Interviewer: The target is a DUF1330 domain-containing protein from Pseudomonadota.

Target sequence: MVSAARIDAVPVCCIFDKGATSVNGPEVLVVVEVLEVRDQAAFDAYRAEARQQSSARGGMTLARESATFEGDAFGDLMVQRWPSEAIFRSWQESDEYRPLLERRRKAADLRLAVLPLS

Starting minibinder: SRRRRLSRRERRRFRALMRFLDRAIDRRRRALRESADGGLSPEERERHENALEGFELLRRILERRYGAQ

Designer: All structures and binding outcomes here are predictions, with no measured affinities behind them.

Interviewer: What does A24K do to the binder?

Designer: The score hardly moves, so the starting design remains the incumbent, the best so far. Ala24, in the first helix, lies against the target's Glu65. Lysine adds a salt bridge there, but the binder's Arg27 loses its own, so one charge pair may simply replace another.

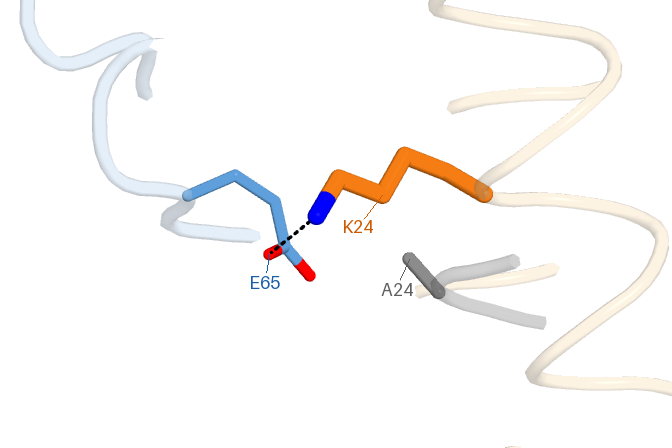
A24K beside target Glu65, with the old side chain gray, the new one orange and target residues blue. The close-ups each come from a single predicted structure, whose polar contacts are dashed; a bond that most other predictions lack is treated as absent in the text.

Interviewer: And N50I, in the second helix?

Designer: It ties with the incumbent and is set aside. Isoleucine touches the target's Leu62, as asparagine does. A greasier side chain might suit that neighbor, but other contacts shift, including loss of the salt bridge from binder Glu53 to target Arg81.

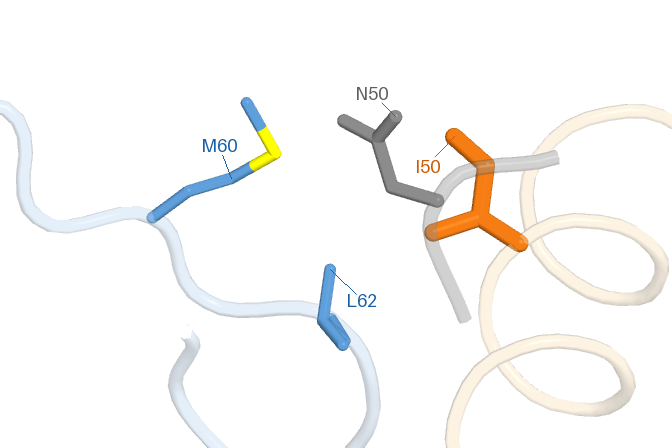
N50I with target Met60 and Leu62.

Interviewer: How about A51R+L57I?

Designer: That variant is far less likely to bind, by the model, and has no reliable placement on the target. In the incumbent, Ala51 rests on target Ala63 and forms a backbone-to-backbone hydrogen bond with target Leu62, while Leu57 meets target Leu29. Arginine may crowd that close approach, but either mutation could be responsible.

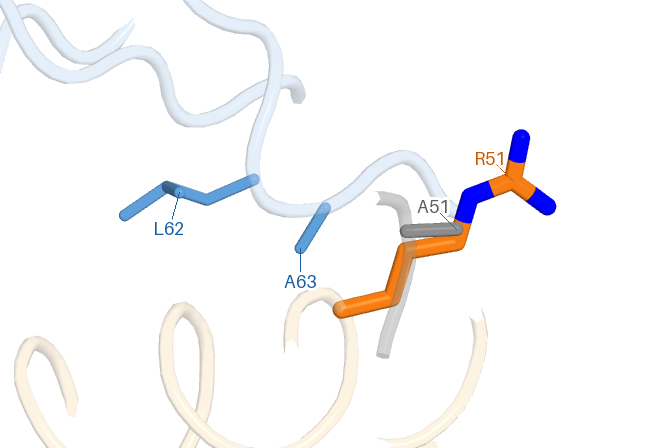
A51R with target Leu62 and Ala63.

Interviewer: What happens with F20L?

Designer: The modelled interaction is about as strong, and the incumbent stays. Phe20, in the first helix, covers the target's Glu65, Ala67, Phe69 and Leu77. Leucine keeps Ala67 and Phe69 and trades the others for Phe74, suggesting that this patch accepts hydrophobic bulk without requiring a ring.

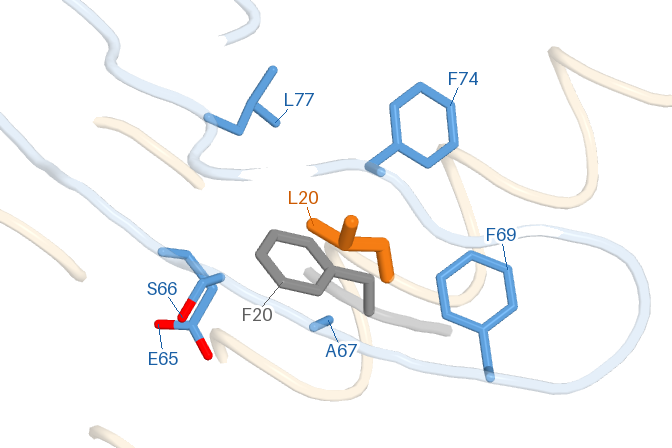
F20L with target Glu65, Ala67, Phe69, Phe74 and Leu77.

Interviewer: And L58I?

Designer: It is far inferior by the score, with no dependable pose. Leu58, in the second helix, sits on the target's strand residues Leu29 and Val31. Isoleucine is just as hydrophobic but branches nearer the backbone, so shape probably matters here.

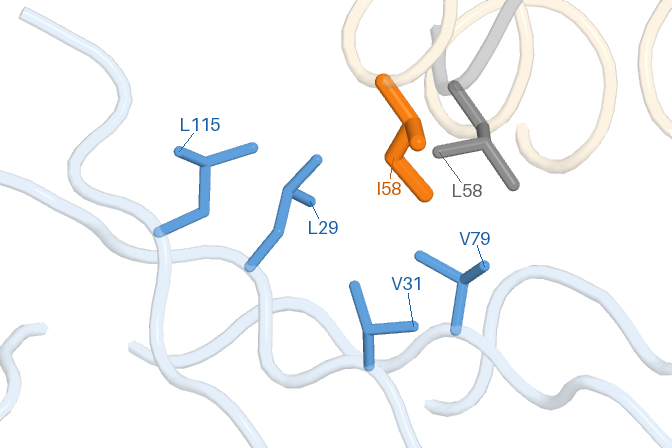
L58I with target Leu29, Val31, Val79 and Leu115.

Interviewer: What about E53W?

Designer: The modelled interaction gets weaker. Glu53 pairs with the target's Arg81. Tryptophan gives up that salt bridge and leans on target Leu62, which binder Asn50 stops touching. The new packing apparently fails to repay those losses.

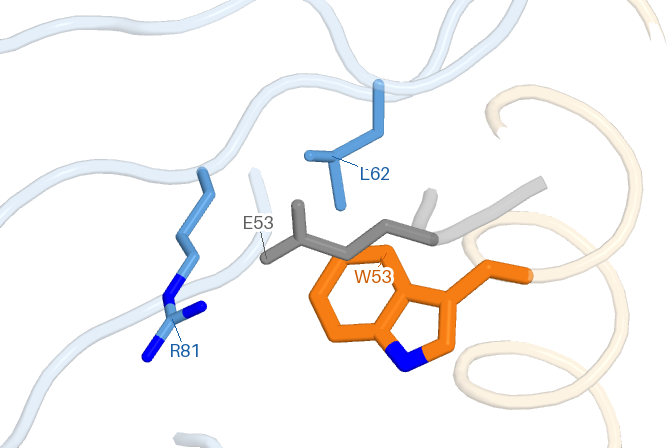
E53W with target Leu62 and Arg81.

Interviewer: How does R3Y+A51L fare?

Designer: By the model it is much less likely to bind, and its position is uncertain. Arg3 lies in a loop with no lasting target contact, whereas Ala51 is tucked against target Leu62 and Ala63. I suspect crowding again, though neither variant changes Ala51 alone.

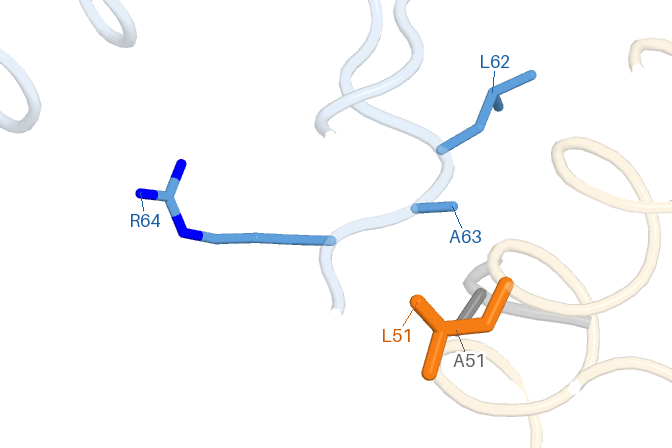
A51L with target Leu62, Ala63 and Arg64.

Interviewer: What does L58A do?

Designer: It is inferior by the score, though it still docks. Alanine no longer reaches the target's Leu29 and Val31 and touches Val79 instead. Binder Ala51 also loses its backbone hydrogen bond, so removing leucine's bulk seems to reseat the helix.

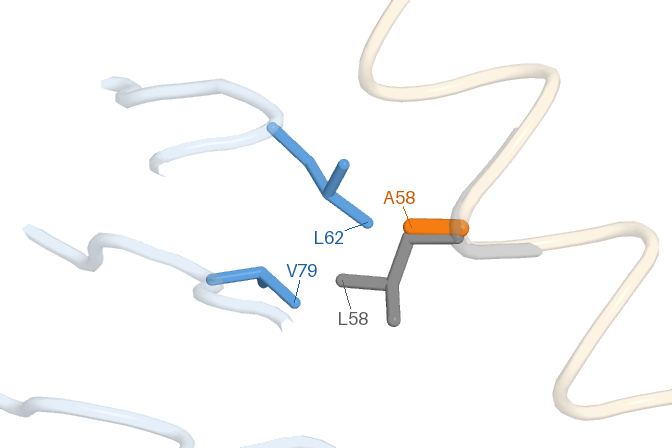
L58A with target Leu62 and Val79, the old binder overlaid on the new pose.

Interviewer: And L58Q?

Designer: The modelled interaction gets far weaker, and no convincing pose emerges. Glutamine would bring a polar amide to the target's nonpolar Leu29 and Val31. Together with isoleucine and alanine, it suggests that the site needs leucine's combination of size, shape and hydrophobicity.

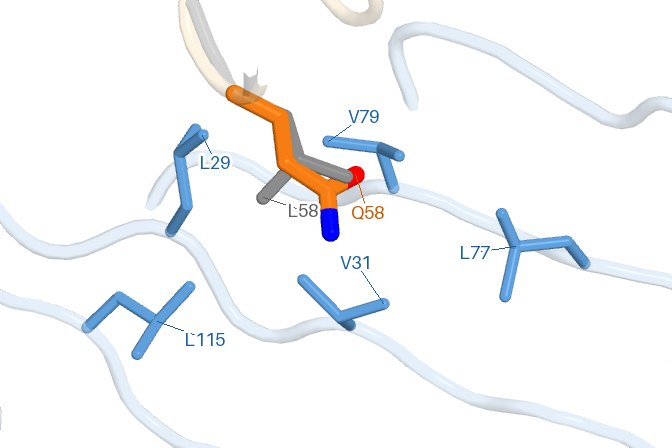
L58Q overlaid on the earlier design's pose, with target Leu29, Val31, Leu77, Val79 and Leu115.

Interviewer: What comes of R27K?

Designer: The score is essentially level, so the starting design is still the incumbent. Lysine preserves arginine's salt bridge to the target's Glu65 and also lies against that residue. Either positive side chain appears to serve.

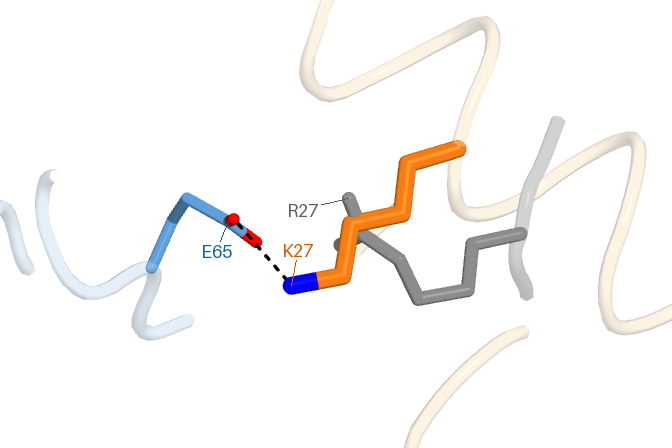
R27K with target Glu65.

Interviewer: And R23Q, one helical turn back?

Designer: It is about equally likely to bind, by the model, and is not kept. Arg23 touches the target's loop residue Phe69, while glutamine finds no consistent partner. That contact seems dispensable.

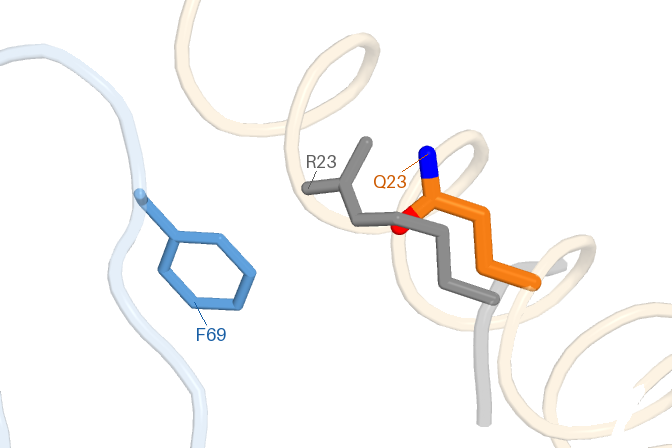
R23Q with target Phe69.

Interviewer: How about F20E?

Designer: This variant is far inferior by the score and cannot be placed with confidence. It would put a carboxylate on a largely hydrophobic patch, beside the target's negative Glu65. Since leucine is tolerated, the charge and lost nonpolar surface are likelier causes than the missing ring.

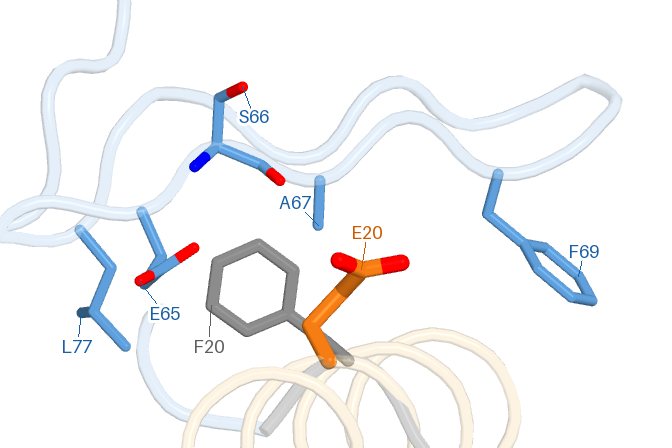
F20E with target Glu65, Ser66, Ala67, Phe69 and Leu77.

Interviewer: What about F55L+I61A?

Designer: The modelled interaction gets stronger, and this becomes the incumbent. Leu55 keeps phenylalanine's contacts with target Ala63 and Glu65 but lets go of Val79. Ala61 gives up isoleucine's hold on target Leu29, Leu115 and Leu117. Meanwhile, binder Leu57 reaches target Leu117, and the binder's own Leu62 reaches target Leu115. Smaller side chains may let the second helix settle better, but neither mutation can be credited separately.

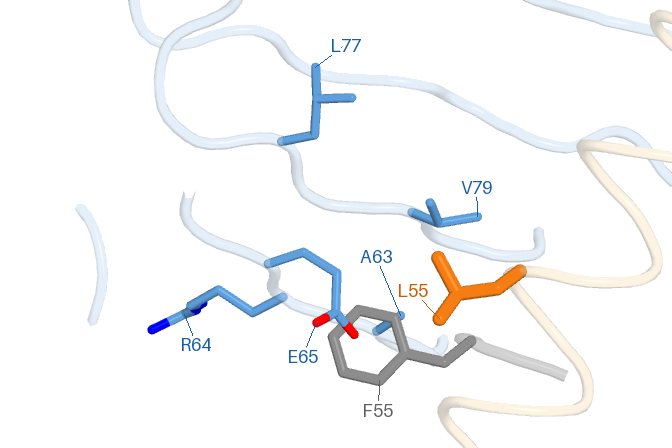
F55L with target Ala63, Arg64, Glu65, Leu77 and Val79.

Interviewer: On that incumbent, what does R28F do?

Designer: It makes the binder far less likely to bind, by the model, leaving no trustworthy pose. Arg28, in the first helix, hydrogen-bonds to the backbone of target Arg64 and forms a salt bridge with target Glu65. A phenyl ring can do neither, which plausibly explains the drop.

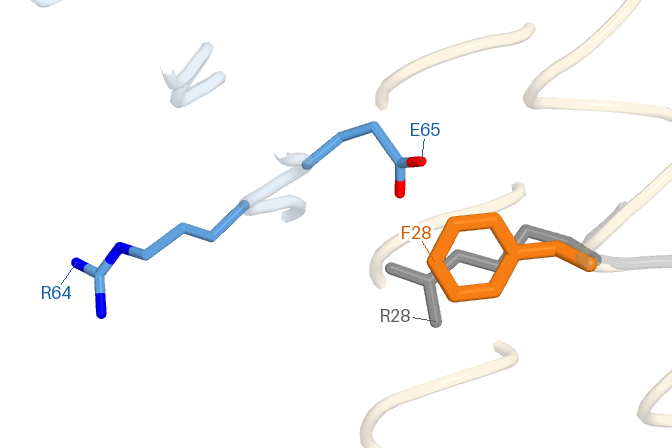
R28F with target Arg64 and Glu65.

Interviewer: And G54E?

Designer: The modelled interaction weakens sharply, with no well-defined placement. Gly54 only grazes the target's Leu62 and Val79. Glycine may be what lets the second helix lie so close, leaving glutamate neither room nor a suitable environment for its charge.

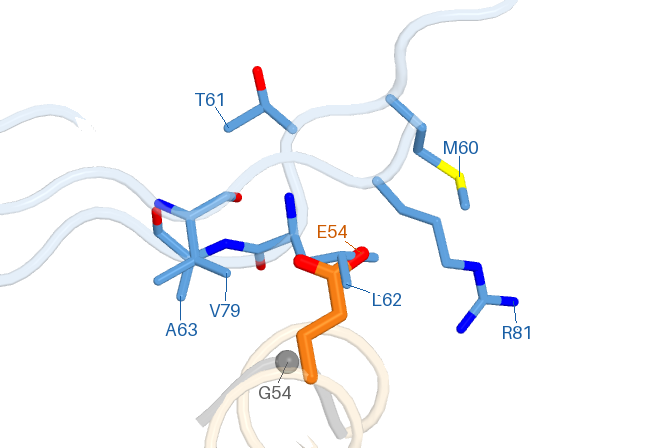
G54E overlaid on the earlier design's pose, with target Met60, Leu62, Ala63, Val79 and Arg81.

Interviewer: What happens when A24K is added to F55L+I61A?

Designer: Now it is superior by the score and is carried forward. Lys24 keeps alanine's contact with target Glu65 and adds a hydrogen bond to the backbone of target Ser66, rather than the salt bridge it makes in the starting design. Binder Asn50 also regains contact with target Leu62. The altered second helix may change where lysine can reach, so a neutral mutation can be worth revisiting in a new background.

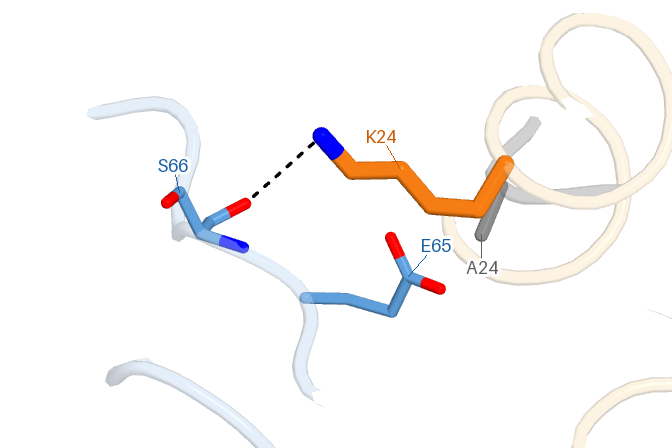
A24K with target Glu65 and Ser66.

Interviewer: How does L17F fare?

Designer: It is more likely to bind, by the model, and takes over as the incumbent. Leu17, in the first helix, touches only the target's Phe74. Phenylalanine keeps that contact and extends to target Val12 and Leu77, probably filling the hydrophobic space more fully. Nearby, binder Phe20 trades target Glu65 for Thr68.

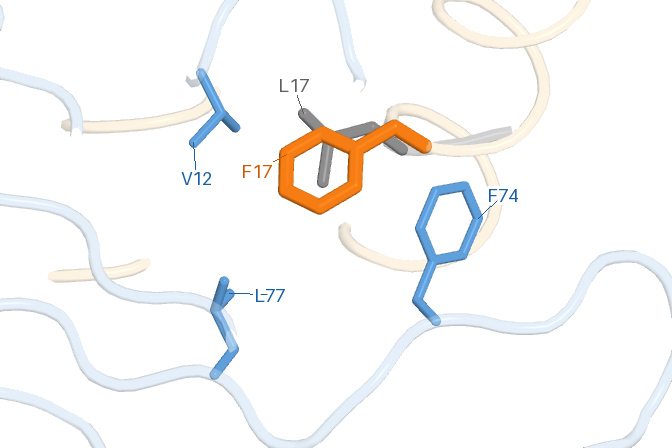
L17F with target Val12, Phe74 and Leu77.

Interviewer: And L6Y?

Designer: The score shows no real change, so Leu6 stays. This loop residue has no regular target partner. Tyrosine reaches target Cys14, and binder Arg13 is no longer close to the like-charged target Arg111. Both sound helpful, and the contacts don't explain why nothing is gained.

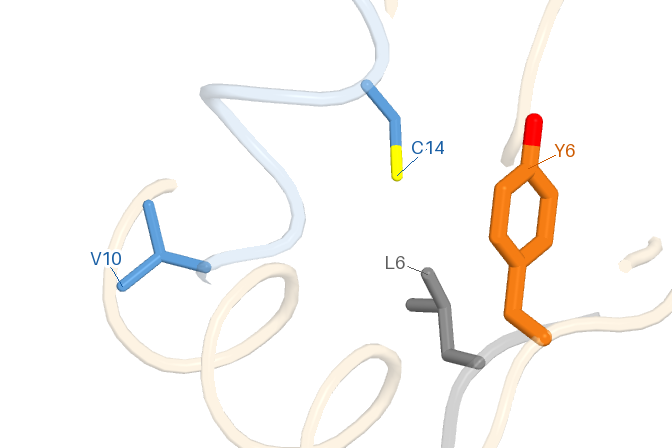
L6Y with target Val10 and Cys14.

Interviewer: Which design comes out best overall?

Designer: The one carrying L17F+A24K+F55L+I61A. It is far superior to the start by the score, and its interface is predicted with confidence.

Final sequence: SRRRRLSRRERRRFRAFMRFLDRKIDRRRRALRESADGGLSPEERERHENALEGLELLRRALERRYGAQ

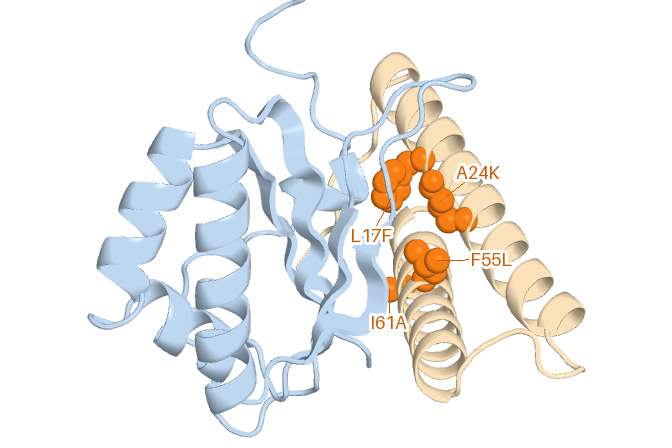
The final complex, with the target pale blue, the binder pale orange and the side chains that differ from the start as orange spheres.

Interviewer: What does this target want from a binder?

Designer: The predictions favor hydrophobic packing from both helices, supported by specific polar contacts. On the binder's first helix, they favor phenylalanine at 17 and a sizable nonpolar residue at 20, covering the target's Phe74 and Leu77. Arg28 and, in this background, Lys24 supply hydrogen bonds to the target backbone on either side of Glu65, with Arg28 also pairing with that glutamate.

On the second helix, they favor leucine at 58 against target Leu29 and Val31, glycine at 54, probably alanine at 51, and Glu53 facing target Arg81. The smaller Leu55 and Ala61 are favored as a pair, with binder Leu57 and Leu62 covering target Leu117 and Leu115.

Binder positions 6, 23, 27 and 50 tolerate the changes tried. The predictions argue against acidic residues at 20 or 54, aromatic replacements for Arg28 or Glu53, probably extra bulk at 51, and even a seemingly conservative substitute for Leu58.